Designing a minibinder against a Prolixibacteraceae phosphohydrolase

The target is a phosphohydrolase from a Prolixibacteraceae bacterium, or possibly one domain of it.

Target sequence: MSILDLSIETGIIKTLSGKQFSLFEPAPEMIDILDIAAGLANKGHFSGLTPWFFSIAQHSIMVCDEFSFCDFSIDPKLKLLALLHDAAEAYIGDMIKPLKVRIPQFLEIEERIMKAICCRYNLDYSSLHLIKSTDIFIQEVEYNAFYRGGKLTYMNPQQAKNVFLDRFKEYYQEKV

Starting binder: SEETERAALARAKLHVAALLANNGFSDEEIAEILDALADTKDPEEFWDRLSEEFGIEDRLYRF

Predicted starting complex, target first:
Amino acid sequence: MSILDLSIETGIIKTLSGKQFSLFEPAPEMIDILDIAAGLANKGHFSGLTPWFFSIAQHSIMVCDEFSFCDFSIDPKLKLLALLHDAAEAYIGDMIKPLKVRIPQFLEIEERIMKAICCRYNLDYSSLHLIKSTDIFIQEVEYNAFYRGGKLTYMNPQQAKNVFLDRFKEYYQEKV
Amino acid sequence: SEETERAALARAKLHVAALLANNGFSDEEIAEILDALADTKDPEEFWDRLSEEFGIEDRLYRF
């Protein structure tokens, strides 16, 4: 990544894949799954305020897998939406909810990035409400593992990235 | 679609039942809550009423 492409004034950054990404005017062609997978796998869920490293990528895998398990008529697009529901955090980080709700500009930026991601992969942004209950359930599973004696398999960043990419390949089909 | 919304609602109810059980609610309390919300038509309405009528969303470990 060339640091010469970074500009505080423009909000354009260069990502791991070599793409230029606009934080404030994201477009679908700027989105690369490698950037998302790496960004989510290298960042801690709950802003890293957990007893051991637990990545946003691992969280995303768990939400996707739980969603798929509970639905007899599995729409691959909905499974993919579950996998990608926090994908904007690859670019802007995980901000804990009590802080995020007090910063409406951050929420707006996150929404625009998520819409660009959804557009890139032919997903319906408005269907995110269908993922909410599964996401909350998985957060309870995580909390139980951290604080109530529950069990959760550890994944290091490389493992989480690889599994995340495997799920993406399973549910995303390029247009034929 | 209506089928997708109904499936999501059923999933939401199963997840909420498990969440409530894990947080000390009895089977009777869980049944009472779910019965009170039995007439909801989609998961967004279900969540809104669950939060408003029972304070569940605010009482959980939300950050």
């Amino acid at each position: 990544m060339s640091i010469l492409d970074l500009s505080i004034e423009t909000g354009i950054i260069k990502t791991l894949s070599g793409k230029q990404f606009s934080l404030f005017e994201p477009a679908p062609e700027m989105i690369d799954i490698l950037d998302i997978a790496a960004g989510l796998a290298n960042k801690g869920h709950f802003s890293g305020l957990t007893p051991w490293f637990f990545s946003i990528a691992q969280h995303s895998i768990m939400v996707c897998d739980e969603f798929s398990f509970c639905d007899f008529s599995i729409d691959p697009k909905l499974k993919l939406l579950a996998l990608l529901h926090d994908a904007a955090e690859a670019y802007i980080g995980d901000m804990i909810k009590p802080l995020k709700v007090r910063i409406p500009q951050f929420l707006e930026i996150e929404e625009r990035i998520m819409k660009a991601i959804c557009c890139r992969y032919n997903l319906d942004y408005s269907s995110l409400h269908l993922i909410k209950s599964t996401d909350i359930f998985i957060q309870e599973v995580e909390y139980n593992a951290f604080y109530r004696g529950g069990k959760l398999t550890y994944m290091n960043p490389q493992q989480a990235k690889n599994v995340f990419l495997d799920r993406f390949k399973e549910y995303y089909q390029e247009k034929v | 679609s209506e089928e997708t919304e109904r499936a999501a609602l059923a999933r939401a109810k199963l997840h909420v039942a498990a969440l409530l059980a894990n947080n000390g609610f009895s089977d009777e309390e869980i049944a009472e809550i779910l019965d009170a919300l039995a007439d909801t038509k989609d998961p967004e309405e279900f969540w809104d009423r669950l939060s408003e009528e029972f304070g569940i969303e605010d009482r959980l470990y939300r950050f």

Every structure and outcome here is a computed prediction rather than a measurement.

1. What happens to binding if we introduce A18->K and F63->I? Predicted binding decreases. One substitution puts a charge into the binder's first helix, and the other removes an aromatic ring from its tail. Neither version settles reliably on the target, so contacts cannot explain the drop. The starting design remains the parent sequence.

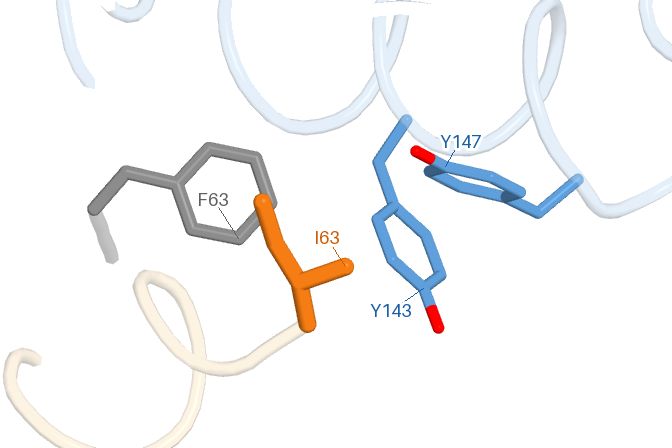
F63->I near the target's Y143 and Y147, with the old binder laid onto the new pose and, as in every close-up, the old side chain gray, the new one orange and target residues blue. Only one of the repeated predictions is pictured each time, with dashes for its possible hydrogen bonds; only those that persist from model to model count as bonds in the text.

2. What verdict would you give A12->E, Y61->F and F63->Y? The prediction is unfavourable, with binding going down. The first helix gains an acid, and a hydroxyl effectively moves along the tail. Again the binder finds no dependable position, leaving the cause unclear, and the parent sequence stands.

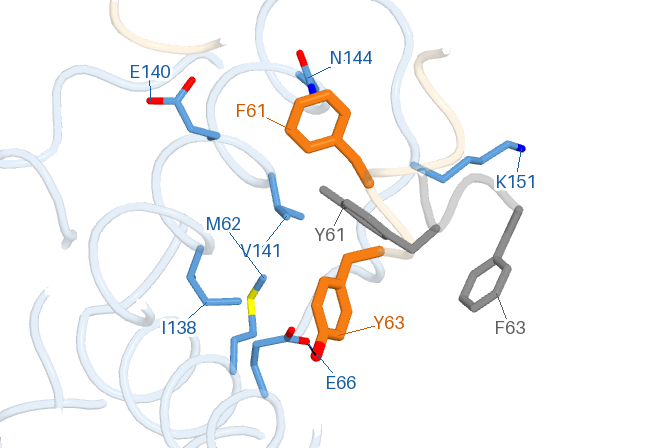
F63->Y and Y61->F, with the old binder laid onto the new pose, near target residues including E66, E140 and N144.

3. How does a variant with L19->V, D42->G and P43->V compare with the parent sequence? It is predicted to bind more tightly. A defined interface appears: V19, in the first helix, rests against the target's F137 and E140, and V43, in the third, against its H129. G42, in a loop, makes no lasting contact. Compact valines may let the helices sit close, though no single substitution can take the credit. All three are carried forward.

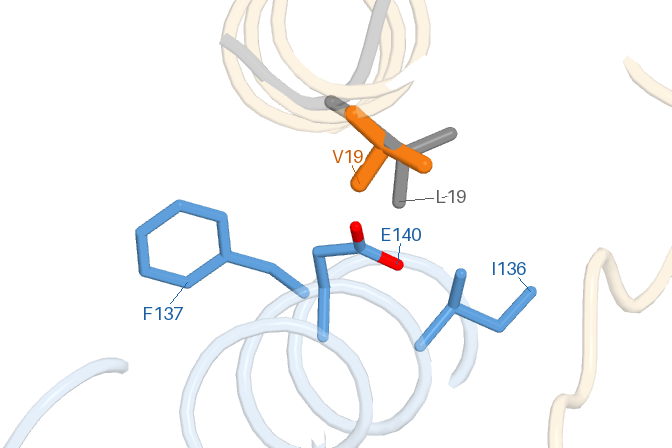
L19->V beside the target's I136, F137 and E140.

4. Does the binder lose affinity with N22->S and E44->D? No, it gains predicted affinity. In the first helix, S22 keeps the asparagine's hydrogen bonds to the target's E140 and N144, along with a backbone bond to R148, and now bonds to R148 through its side chain too. A small hydroxyl that both donates and accepts plausibly suits this polar cluster. D44 leans on the target's H129 just as the glutamate does. Both join the parent sequence.

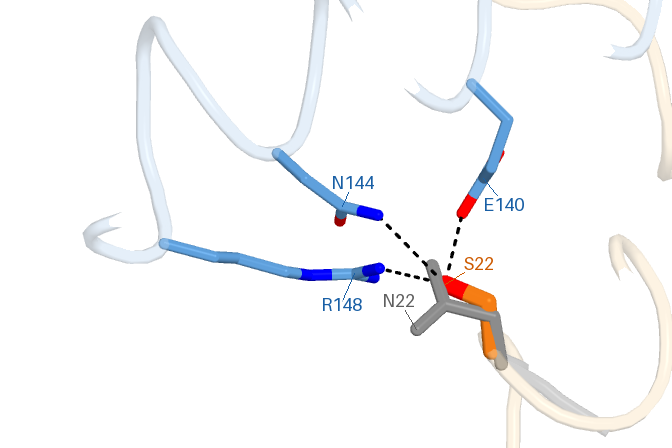
N22->S among the target's E140, N144 and R148.

5. Suppose someone swaps in E5->H, A12->K and D44->I. Is that an upgrade? No, it is a large predicted downgrade. In the parent sequence, E5 hydrogen-bonds to the target's H129, D44 lies against the same ring, and A12 grazes the target's S133. The variant has no reliable placement. Removing both acids around that histidine may be responsible, as may crowding from the long lysine. None is kept.

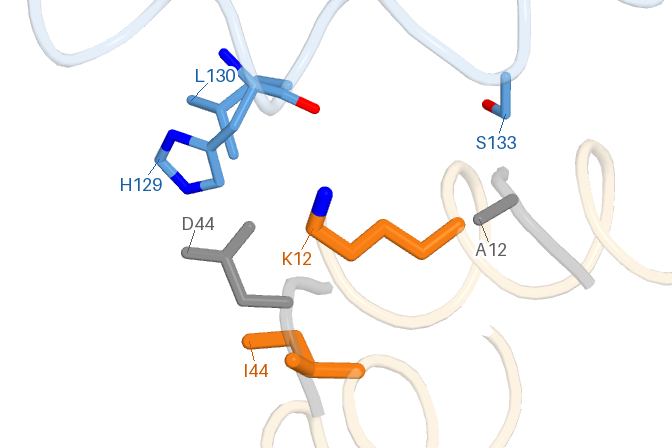
A12->K and D44->I, with the variant laid onto the earlier pose, near the target's H129, L130 and S133.

6. Is binding gained or reduced with L14->R and W47->F? Gained, the model predicts. F47, in the third helix, covers the target's K132, S133 and I136 as the tryptophan does, while R14 brushes the target's C70, which the leucine does not steadily reach. The binder's H15 also picks up a hydrogen bond to the target's S133, perhaps because the smaller ring lets the helices settle differently. Both substitutions go forward.

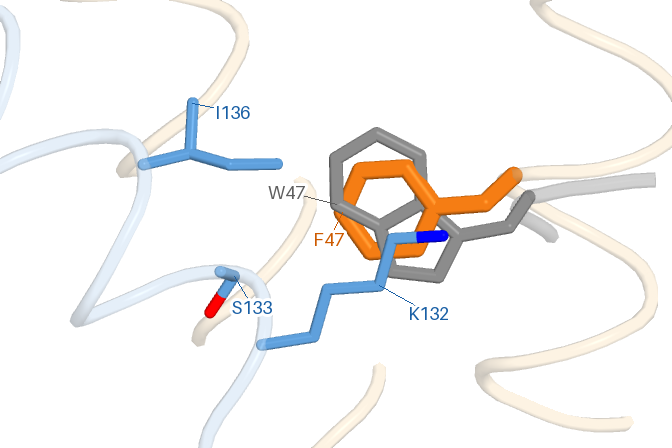
W47->F against the target's K132, S133 and I136.

7. What happens to binding if we introduce E5->R and V19->L? Predicted binding falls sharply, and the binder no longer docks convincingly. Arginine replaces the acid that bonds to the target's H129, and leucine lengthens the side chain facing its F137 and E140. Leucine also occupies position 19 in the poorly docked starting design, hinting that space there is tight. The parent sequence stays.

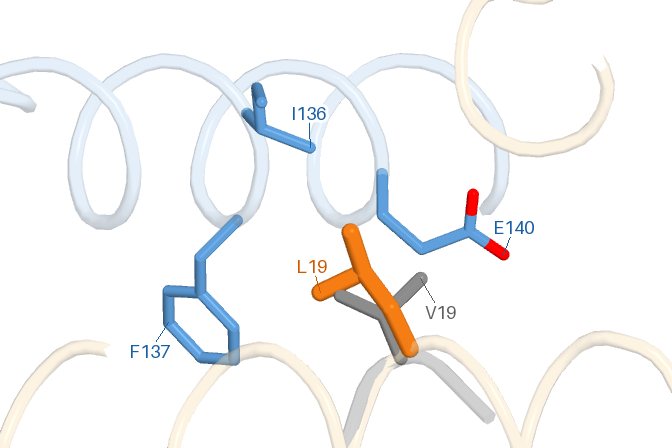
V19->L beside the target's I136, F137 and E140.

8. What verdict would you give T4->V, A8->V and S22->Q? Unfavourable, as modelled binding goes down. The valines, early in the first helix, still meet the target's L130, with V4 just reaching its L78 and V8 adding its F69. The binder's R11 leaves the target's F67 and pairs with E66. Q22, however, loses the side-chain hydrogen bonds to the target's E140, N144 and R148. Glutamine is probably too long for that arrangement, and the variant is set aside.

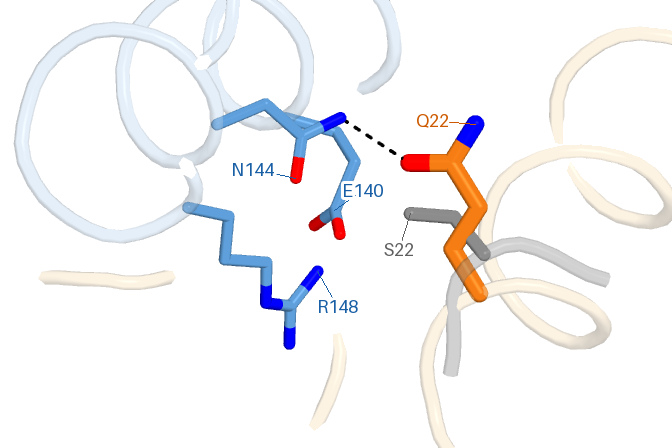
S22->Q among the target's E140, N144 and R148.

9. How does a variant with E5->R and F47->W compare with the parent sequence? It is expected to bind more weakly. R5 loses the bond to the target's H129, and the binder's A8 slips off L130. W47 touches the same target residues as phenylalanine, but the binder's H15 trades its bond to the target's S133 for one to T134, reversing the gain of round 6. The variant is dropped, yet it stays docked despite R5, which casts further suspicion on the leucine in round 7.

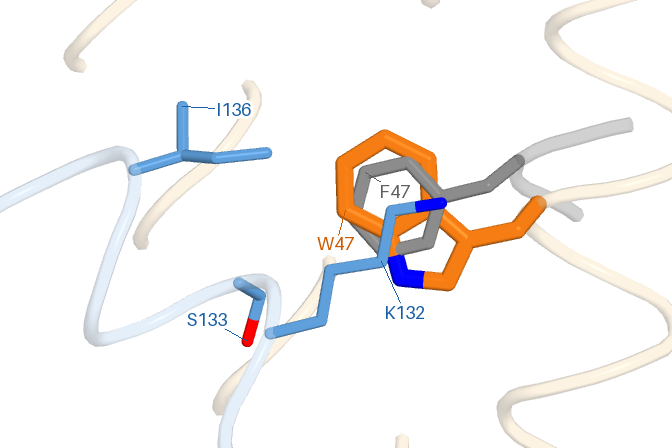
F47->W against the target's K132, S133 and I136.

10. Does the binder lose affinity with H15->N and F47->H? Yes, much of the predicted affinity is lost. In the middle of the first helix, H15 hydrogen-bonds to the target's E66 and S133 and nestles against T134 and F137. Asparagine holds on to S133 and F137 but lets go of E66 and T134. Meanwhile, the smaller, more polar H47 no longer reaches the target's hydrophobic I136. Either loss could matter, and neither substitution is kept.

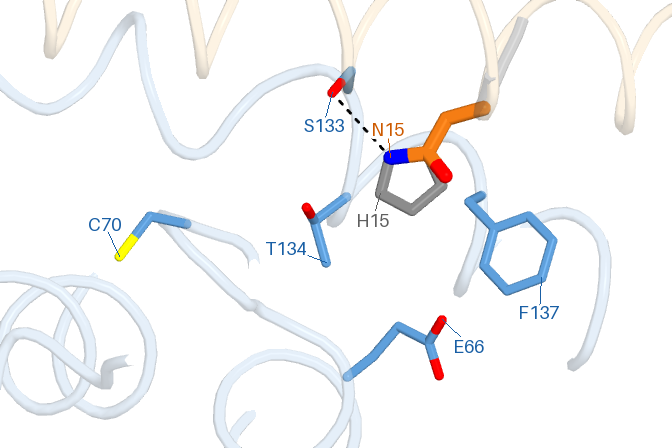
H15->N with the target's E66, C70, S133, T134 and F137.

11. Would swapping in E5->Q, A8->N and R62->S be an upgrade? No, the model calls it a steep downgrade. Neutral Q5 fails to hold the target's H129, although N8 still meets its L130. In the tail, R62 forms a salt bridge with the target's E140 and lies against Y143. Serine, short and uncharged, does neither and ends up by the target's K97. The binder's E57 also loses its salt bridge to the target's K132. Lost charge pairing is a plausible cause, and the parent sequence is unchanged.

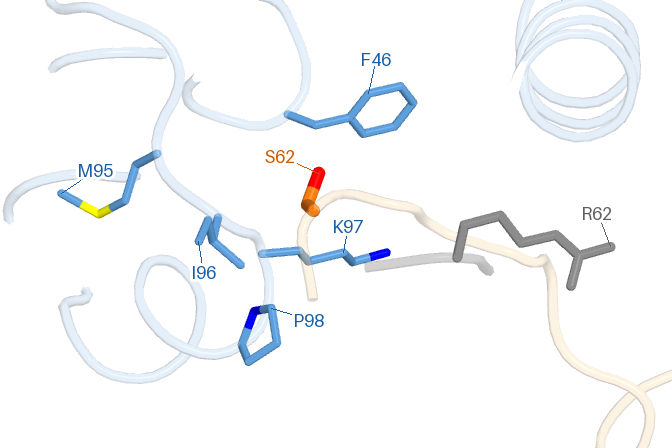
R62->S, with the old binder laid onto the new pose, near the target's F46, M95, I96, K97 and P98.

12. Is binding gained or reduced with T4->I, R59->K and R62->K? It is gained in the prediction. K62 preserves the salt bridge to the target's E140 and the contact with Y143, and still sits near the like-charged R148. K59, in the fourth helix, now skims the target's E140, while I4 touches its L130 as lightly as threonine does. The binder's F63 gains the target's F146, so a better-seated tail may be the explanation. The E57 salt bridge disappears here too, suggesting it is dispensable. All three are adopted.

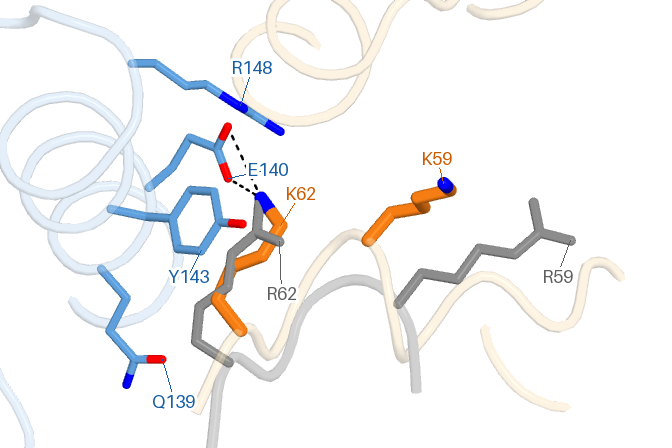
R62->K and R59->K near the target's Q139, E140, Y143 and R148.

13. What happens to binding if we introduce R14->Y and V19->N? Computed binding drops heavily, and the docking becomes uncertain. R14 only brushes the target's C70, whereas V19 is tucked against its I136, F137 and E140. A polar amide on that largely hydrophobic patch seems the likelier culprit, though the tyrosine is not cleared. We keep the parent sequence.

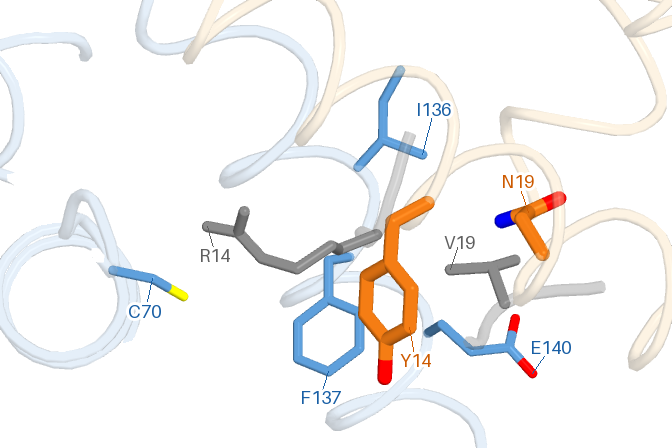
V19->N and R14->Y with the target's C70, I136, F137 and E140.

14. What verdict would you give E5->S, F47->M and L60->K? Strongly unfavourable, with predicted binding far down and no trustworthy placement. Both F47 and the fourth helix's L60 normally cover the target's I136, so a flexible methionine and a charged lysine may disrupt that hydrophobic cluster. The acid facing the target's H129 is removed as well, so the blame cannot be divided. Nothing is carried forward.

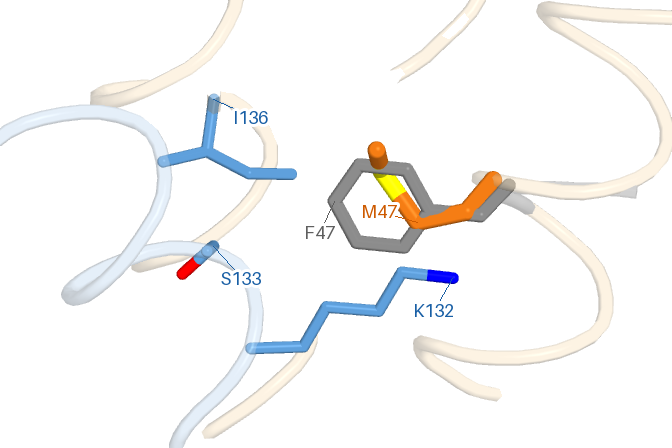
F47->M, with the variant laid onto the earlier pose, beside the target's K132, S133 and I136.

15. How does a variant with E5->S, R14->Y and Y61->F compare with the parent sequence? It binds far more weakly in the model. S5 loses the target's H129, and the binder's V43 leaves it too. F61 still lies on the target's K132 and I136 but lacks the hydroxyl that bonds to K132. Y14 sits more firmly on the target's C70, apparently too little to compensate. The parent sequence stays.

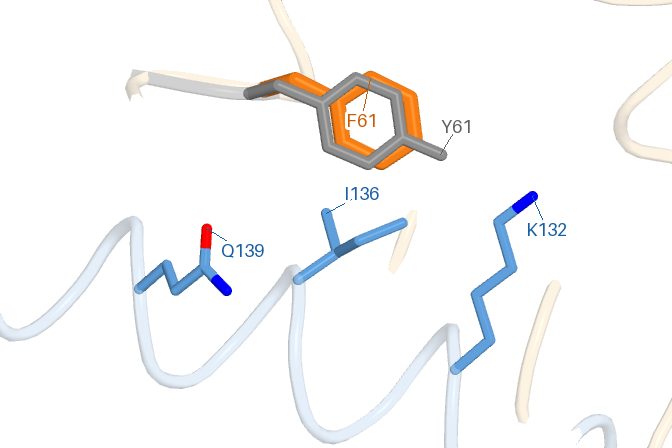
Y61->F beside the target's K132, I136 and Q139.

16. Does the binder lose affinity with R11->K, R14->V and F63->Y? No, predicted affinity is about the same. K11 gives up the target's F67 and the salt bridge to D71, pairing with E66 instead, and V14 loses the light touch on C70. Y63 leaves the target's Y143, F146 and Y147 and only grazes F46, K97 and P98. New contacts from the binder's A7 and A8 to the target's F69 may offset these losses. With no clear gain, the parent sequence is retained.

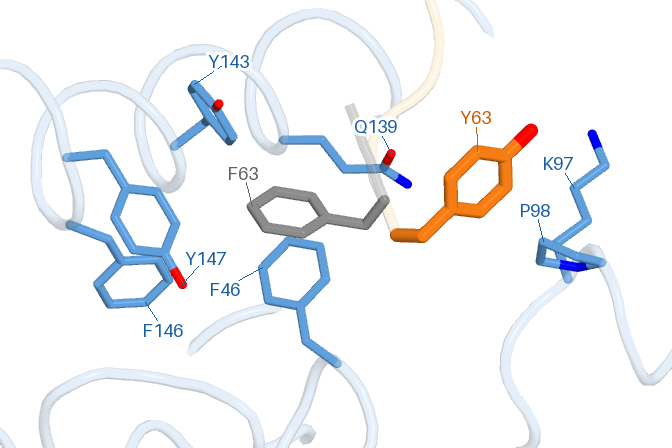
F63->Y with target residues including F46, K97, P98, Y143, F146 and Y147.

The best design is the one from round 12, which combines the substitutions of rounds 3, 4, 6 and 12. It has a confidently modelled interface and is predicted to bind far better than the start.

Final binder: SEEIERAALARAKRHVAAVLASNGFSDEEIAEILDALADTKGVDEFFDRLSEEFGIEDKLYKF

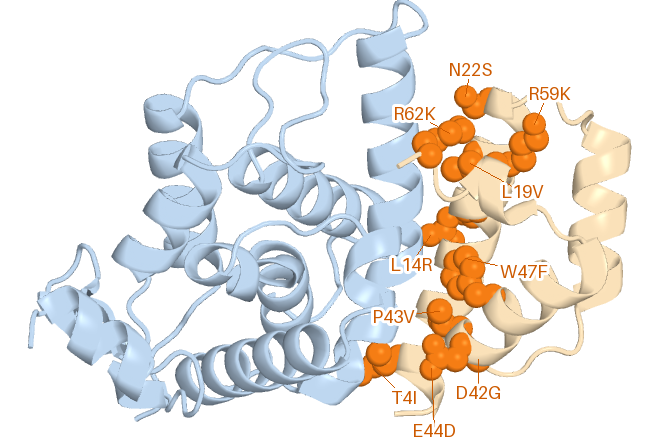
The final complex, with the target pale blue, the binder pale orange and the side chains that differ from the start shown as orange spheres.

So what does this target want? The predictions favor a binder that covers the helical surface from the target's H129 to Y147. At binder position 5 they favor glutamate, bonded to the target's H129, with V43 and D44 alongside. At 15 they favor histidine, bridging the target's E66 and S133. The target's I136 and F137 suit hydrophobic partners of modest size: valine at binder position 19, phenylalanine at 47 and leucine at 60. The target's E140, N144 and R148 suit short polar side chains, supplied by S22 and N23. In the binder's tail, the predictions favor tyrosine at 61 for the target's K132 and lysine at 62 for its E140. F63 fills an aromatic cluster on the target, although positions 11, 14 and 63 tolerate change when altered together.

The predictions argue against removing the acid at binder position 5, lengthening 19 or 22, putting polar side chains against the target's I136, and giving up the ring at 15, the hydroxyl at 61 or the charge at 62. Every round changes several residues at once, so these preferences are all inferences from combinations.